Designing an antibody against a Bacteroidota ferredoxin-type protein

A glutamate sits on a strand of this target, close to a lysine and directly before a pair of tyrosines, so an antibody meets both charges and an aromatic surface within one short stretch. The target is a 2Fe-2S ferredoxin-type domain-containing protein from Bacteroidota, and the binder is an antibody Fv. Every structure and effect on binding described here is computed, not measured.

Target sequence: MPSDKSNIPLTLVYKGEYYPIRTYVNEYCSLMTLVSNRLAIPGFGLCCGMGSCGTCMVMMGSKHSSISRPVLACDIQVDDELSNTQINIPETRY

Starting design: VH: EVTLKESGPALVKPTQTLTLTCTFSGFSFTNPELQLGWIRQPPGKALEWLANIHYDDDKRYNPSLKNRLTISKDTSKNQVVLTMTNMDPVDTATYYCARTYYNYVDVWGQGTMVTVSS VL: DIQMTQSPSSLSASVGDRVTITCLASEDFPDALAWYQQKPGKAPKLLIYAADTLESGVPSRFSGSGSGTDYTLTISSLQPEDFATYYCQQKLFGITTFGGGTKVEIK

Folding the sequences together gives this model.
Amino acid sequence: MPSDKSNIPLTLVYKGEYYPIRTYVNEYCSLMTLVSNRLAIPGFGLCCGMGSCGTCMVMMGSKHSSISRPVLACDIQVDDELSNTQINIPETRY
Amino acid sequence: EVTLKESGPALVKPTQTLTLTCTFSGFSFTNPELQLGWIRQPPGKALEWLANIHYDDDKRYNPSLKNRLTISKDTSKNQVVLTMTNMDPVDTATYYCARTYYNYVDVWGQGTMVTVSS
Amino acid sequence: DIQMTQSPSSLSASVGDRVTITCLASEDFPDALAWYQQKPGKAPKLLIYAADTLESGVPSRFSGSGSGTDYTLTISSLQPEDFATYYCQQKLFGITTFGGGTKVEIK
């Protein structure tokens, strides 16, 4: 099936561990949902959309660059612009 | 100065449980990018990773050995402990305590030789 | 499972030779690739991380590079203290895997 050939590579980074994964356009409704489905991160995405959500914030950069920027994962579409990105997911707060 | 020092028995009989302790100093084990763990090397053979532990007690095990391994920590004593059950002569190796930063080992202990024989 | 194929398993070389060691990784991910040097009776020592970045205090004759899943460690002019065993390593998905090692011996 065409959608079974995931062609968007990206890397999730959490607690210093690297998770190279593949996705396809609109497999998830947002980067937040992608992260939640692929990693078990306590508290990630809780309260997102309630006006004060910082729990879906991640650092987005390229696979081969130290330059990254903060984004809200709920605002990021799963599309070809994720290709070869690195998503650094901050440690959950207790 | 960052140091890792292994301690435990030099000789274990087949079927017994091995317990190794790593005492670390020179850093606080609170940084989420750090892991402490164990790597072994049979005489004349390659390195084999065994287990890692995060500061928040999240654990990682070599899949081929995970039902024999337990890693734990006692941060009040600056210790990480490996337990390996059902030891066999093929488990004879030097066992290293190791600190991993992100995805590479930046600090190694001196290693402790464990011989498994009757 | 992640696998690392390291070649050659041993080589003989003379002081001053250029030496190249190859590691075939399961994944094209240079940030996860490291090289270690181990001398007999000693713990390994980190040489290179992120495929091409030298650890502090490592001589500049050591270099690392990668293309796709092929990674190389190069010693541009072999010195007497470089006779040792070298290991590549990759850590992904929380799993650490070492190559089989390459022993560099005096010719």

The prefixes H: and L: mark the binder's heavy and light chains, and unprefixed residues belong to the target. Numbering is sequential along each chain. Each variant is made from the running best, initially the starting design.

Looking at H:Asp56→Gln/H:Arg60→Asn, the predicted binding verdict is strongly unfavorable. In CDR-H2, H:Asp56 forms a salt bridge with Lys15, and H:Arg60 with Glu17. With neutral amides there, the complex cannot be modelled confidently. Losing those charge pairs probably outweighs any relief of repulsion between H:Asp56 and nearby Glu91.

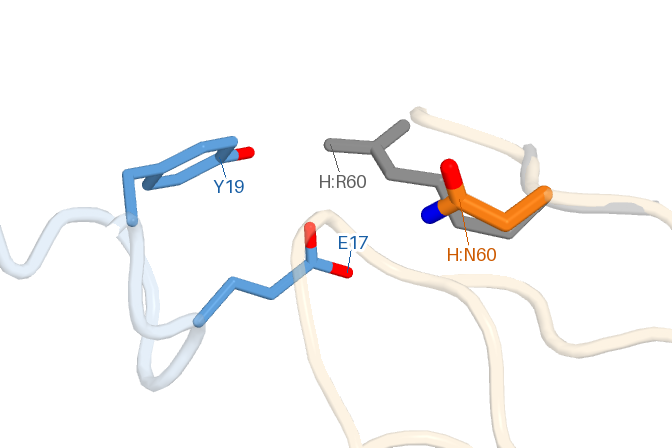
H:Arg60→Asn is overlaid on the earlier pose, with the old side chain gray, the new one orange, and target residues Glu17 and Tyr19 blue. Dashes in these pictures mark polar contacts in a single prediction; some don't hold up in repeat predictions, and the text doesn't count them.

Predicted binding after H:Arg60→Lys/L:Phe93→Tyr is far worse than that of the running best. Lysine keeps the charge facing Glu17, and tyrosine only adds a hydroxyl to the CDR-L3 ring lying against Tyr19 and Pro20, yet no reliable pose emerges. Arginine's reach may matter, though either mutation could be responsible.

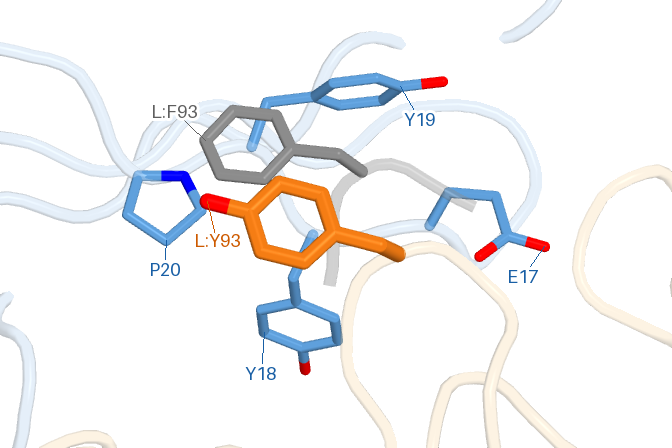
L:Phe93→Tyr is shown with Glu17, Tyr18, Tyr19 and Pro20.

It would seem that H:His54→Tyr/L:Pro30→Trp/L:Asp31→Leu leaves predicted affinity much lower. H:His54, in CDR-H2, rests against Lys15 and hydrogen-bonds to Glu17. In CDR-L1, L:Pro30 meets His64, while L:Asp31 only grazes the target. The larger replacements may crowd the interface, but their placement is uncertain.

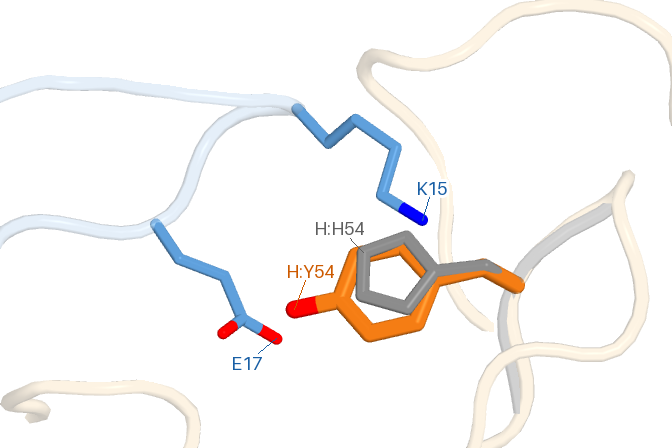
H:His54→Tyr is overlaid on the earlier pose beside Lys15 and Glu17.

If H:His54→Tyr/L:Gly94→Lys were made, binding would be expected to suffer badly. L:Gly94 brushes Glu17, so lysine might seem a natural partner, but no dependable structure results. Suspicion falls on the recurring tyrosine, although giving glycine a long side chain could also disturb CDR-L3.

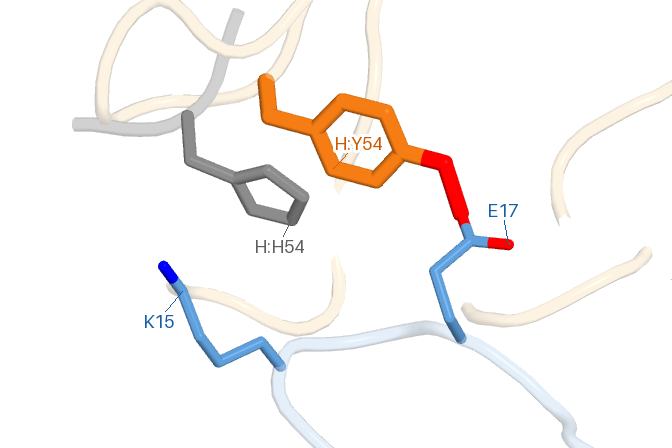
H:His54→Tyr is shown with Lys15 and Glu17.

When H:Pro32→Ser/H:Gln35→Gly/H:Tyr55→Ser/H:Asn103→Pro is introduced, predicted binding declines sharply. The first two positions, in CDR-H1, skim the Lys15 region, H:Tyr55 hydrogen-bonds to Glu91, and H:Asn103 leans on Tyr18. Smaller side chains give up surface and proline may bend CDR-H3, but without a trustworthy pose these remain guesses.

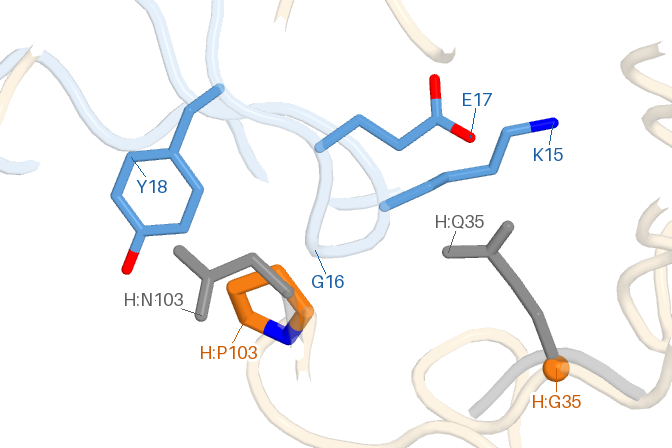
H:Asn103→Pro/H:Gln35→Gly is overlaid on the earlier pose near Lys15, Glu17 and Tyr18.

Following L:Asp31→Glu/L:Leu92→Val/L:Phe93→Asn/L:Ile95→Thr, the antibody is predicted to bind more tightly, and this becomes the running best. The longer L:Glu31 reaches Lys63 and hydrogen-bonds to His64, while L:Val92 keeps the contact with Pro20. L:Asn93 gives up the ring's packing but retains the backbone hydrogen bond to Tyr18, and L:Thr95 stays off the interface.

Elsewhere, H:Gln35 gains a hydrogen bond to Glu17, H:Pro32 meets Lys15 and H:Glu33 meets Gly16, while L:Asp28 and L:Phe29 release Lys63. This suggests that the antibody settles differently, with no single mutation clearly responsible.

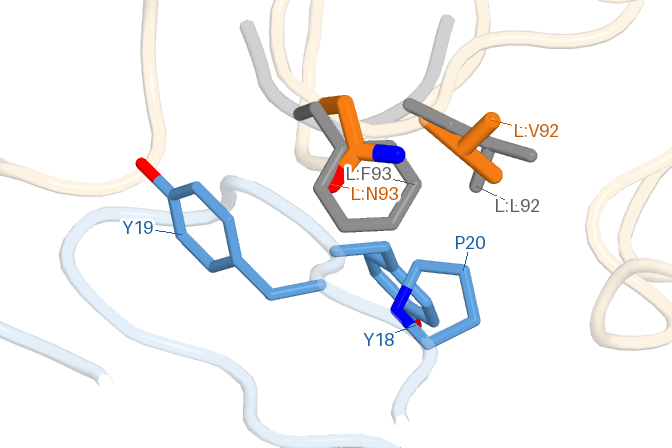
L:Phe93→Asn/L:Leu92→Val is shown with Tyr18, Tyr19 and Pro20.

For H:His54→Trp/H:Arg60→Glu/L:Val92→Leu/L:Asn93→Ser, the computed verdict is strongly unfavorable. No convincing complex forms. The light-chain mutations beside Pro20 and Tyr18 look mild, so the likelier causes are a bulky indole against Lys15 and Glu17, and a negative charge replacing Glu17's salt-bridge partner.

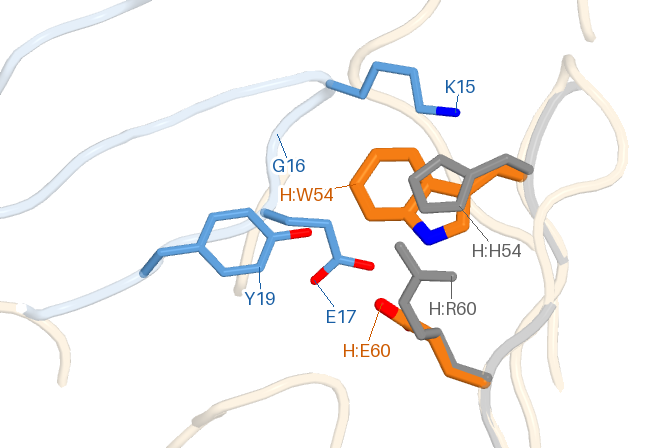
H:His54→Trp/H:Arg60→Glu is overlaid on the earlier pose near Lys15, Glu17 and Tyr19.

Modelled binding after H:Tyr55→Trp/L:Pro30→Trp is on par with that of the running best. H:Trp55 loses the hydrogen bond to Glu91 but lies against both it and Lys15. L:Trp30 trades Thr11 and Pro20 for Lys63 and Asn84, with a backbone hydrogen bond to Lys63. Meanwhile, H:Pro32 and H:Glu33 lose their new contacts. Gains and losses seem to cancel, and neither mutation is kept.

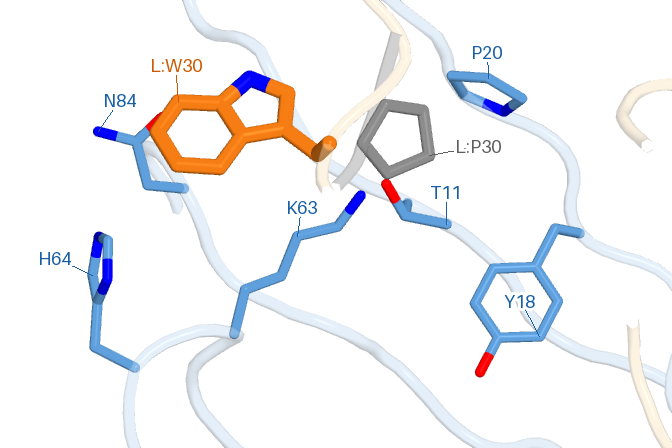
L:Pro30→Trp is shown with Thr11, Pro20, Lys63 and Asn84.

It appears that H:Asn103→Pro/L:Val92→Leu/L:Asn93→Gly leaves computed affinity far lower. The original residues hold Tyr18 and Pro20, and the variant has no reliable pose. Stiffening CDR-H3 with proline while loosening CDR-L3 with glycine could upset the hold on Tyr18 from both chains.

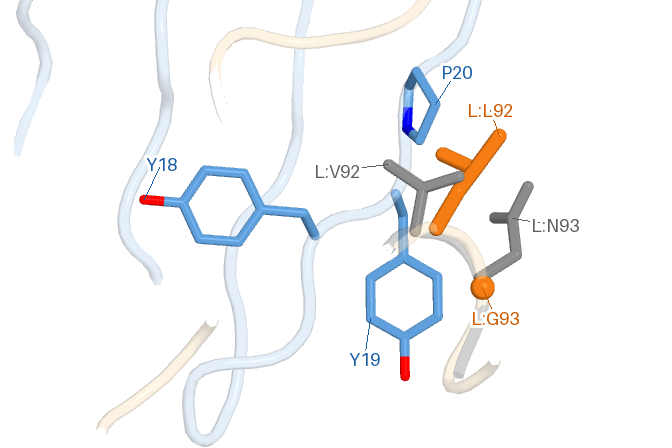
L:Asn93→Gly/L:Val92→Leu is overlaid on the earlier pose beside Tyr18, Tyr19 and Pro20.

If H:Gln35→Asn/H:His54→Tyr were made, predicted binding would be severely compromised. Both original residues hydrogen-bond to Glu17. The new geometry is unresolved, but asparagine may fall short of the carboxylate, while tyrosine may take too much room beside it.

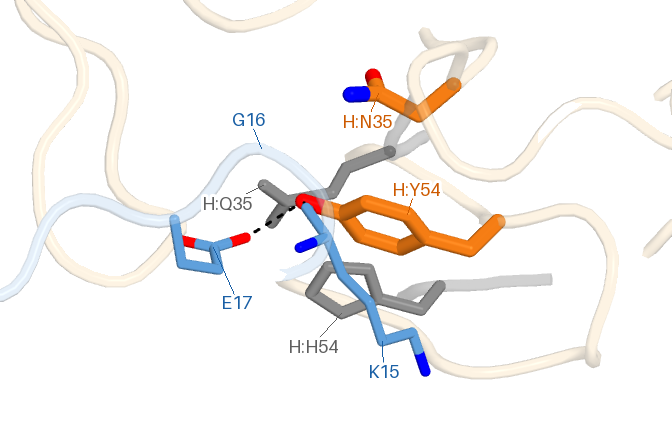
H:His54→Tyr/H:Gln35→Asn is shown with Lys15, Gly16 and Glu17.

When H:Asp58→Glu/H:Arg60→Lys/H:Tyr102→Ser/H:Asn103→Pro enters the running best, modelled binding falls steeply. The first two mutations preserve charge but reshape the salt-bridge partners of Lys15 and Glu17. The others remove a ring covering Val13, Gly16 and Tyr18 and constrain the neighboring backbone. No credible pose remains, and these effects cannot be separated.

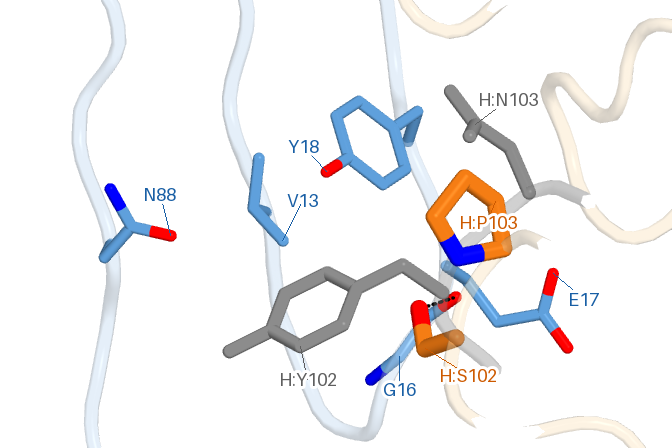
H:Tyr102→Ser/H:Asn103→Pro is shown with Val13, Gly16 and Tyr18.

Following H:Ser28→Leu/L:Phe29→Leu/L:Pro30→Ala, the antibody is expected to bind more tightly, and all three mutations carry forward. H:Leu28, like the serine, makes no lasting contact. L:Phe29 has by now lost its hold, and leucine there just brushes Pro20. L:Ala30 keeps proline's contacts with Thr11 and Pro20, while L:Ala32 gains Tyr18 and H:Glu33 leaves Gly16. A slimmer, more flexible CDR-L1 may fit this surface better.

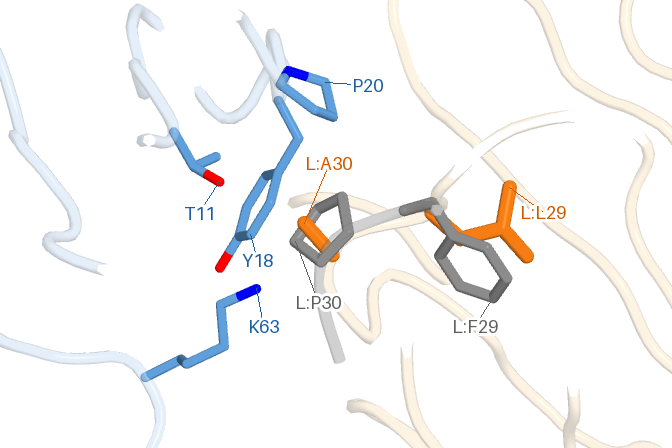
L:Pro30→Ala/L:Phe29→Leu is shown with Thr11, Tyr18 and Pro20.

Looking at H:Tyr102→Leu/L:Glu31→Ile/L:Val92→Lys, the predicted verdict is heavily unfavorable. The binder cannot be placed with confidence. L:Glu31 now only grazes Lys63, so more plausible causes are losing the flat ring over Val13 and Gly16, or putting a charge against nonpolar Pro20.

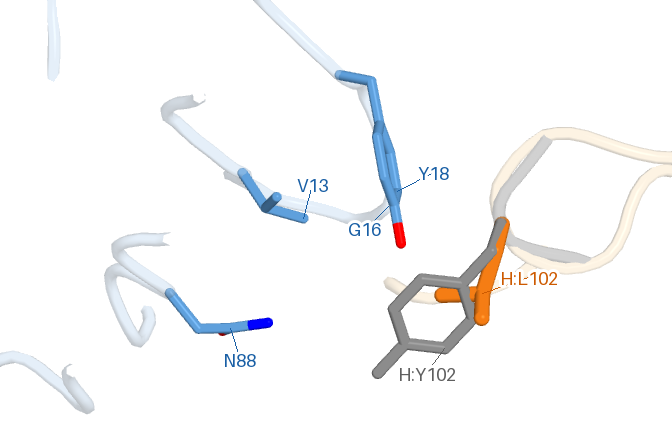
H:Tyr102→Leu is overlaid on the earlier pose near Val13, Gly16 and Tyr18.

Computed binding after H:His54→Tyr/L:Ala30→Pro is far worse than that of the running best. Here there is a pose to inspect: H:Tyr54 still touches Lys15 and hydrogen-bonds to Glu17, but no longer packs against that glutamate, and H:Arg60 loses its salt bridge. L:Pro30 adds contact with Tyr18, and L:Gly94 gains a backbone hydrogen bond to Glu17. Tyrosine may disrupt the charge pairing, though the restored proline could contribute to the decline.

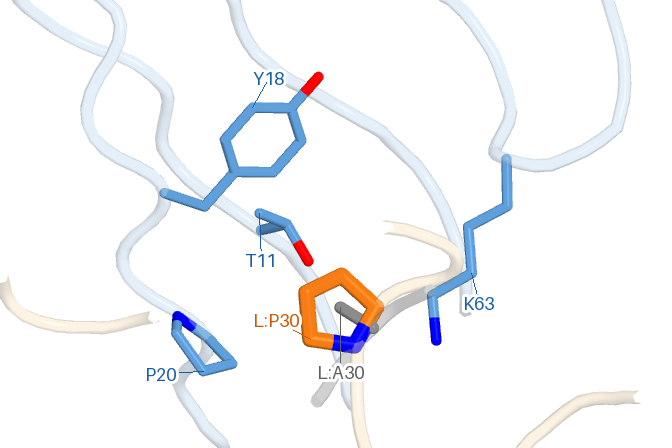
L:Ala30→Pro is shown with Thr11, Tyr18 and Pro20.

It would seem that H:Asn103→Met/H:Tyr104→Arg leaves predicted affinity higher, and both mutations are kept. H:Met103 lies against Tyr18 as asparagine did, and H:Glu33 regains Gly16. Methionine's pliable, nonpolar side chain may suit the aromatic ring better. Neither residue at H:104 makes steady contact, but an indirect effect remains possible.

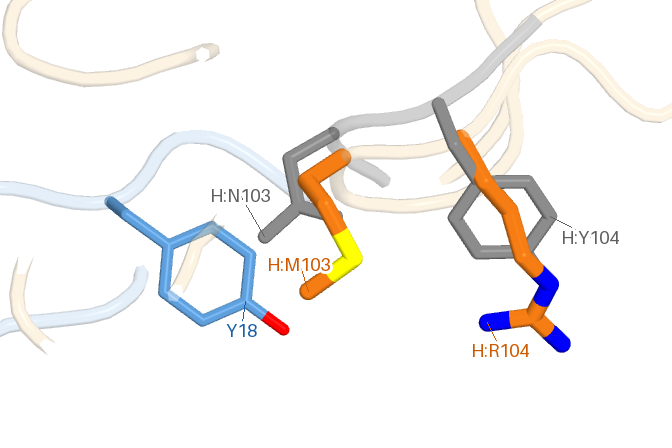
H:Asn103→Met/H:Tyr104→Arg is shown with Tyr18.

This variant is the best overall, with a confidently modelled interface and far better predicted binding than the start. It carries H:Ser28→Leu/H:Asn103→Met/H:Tyr104→Arg and L:Phe29→Leu/L:Pro30→Ala/L:Asp31→Glu/L:Leu92→Val/L:Phe93→Asn/L:Ile95→Thr.

Final design: VH: EVTLKESGPALVKPTQTLTLTCTFSGFLFTNPELQLGWIRQPPGKALEWLANIHYDDDKRYNPSLKNRLTISKDTSKNQVVLTMTNMDPVDTATYYCARTYYMRVDVWGQGTMVTVSS VL: DIQMTQSPSSLSASVGDRVTITCLASEDLAEALAWYQQKPGKAPKLLIYAADTLESGVPSRFSGSGSGTDYTLTISSLQPEDFATYYCQQKVNGTTTFGGGTKVEIK

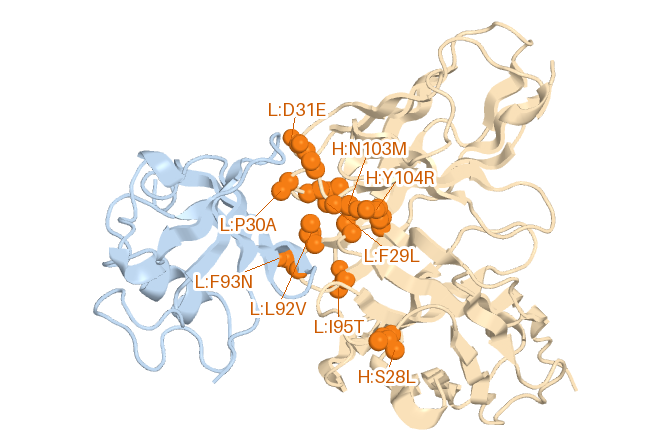
The whole final complex shows the target in pale blue, the binder in pale orange, and side chains that differ from the start as orange spheres.

The predictions favor a binder that matches the charges of Lys15 and Glu17. That means aspartates at H:56 and H:58 for the lysine, H:Arg60, L:Lys91 and hydrogen-bonding H:Gln35 for the glutamate, and compact H:His54 against both. Around this core they favor an aromatic at H:55 by Glu91, tyrosine at H:102 over Val13 and Gly16, and methionine at H:103 on Tyr18. Small nonpolar residues at L:30, L:32 and L:92 suit Tyr18 and Pro20, while L:93 supplies a backbone hydrogen bond to Tyr18 without needing a ring.

They disfavor larger rings at H:54, replacing H:Arg60 even with lysine, removing the ring at H:102, and proline at H:103. Each warning comes from variants with several mutations, so it reflects a recurring pattern rather than an isolated effect.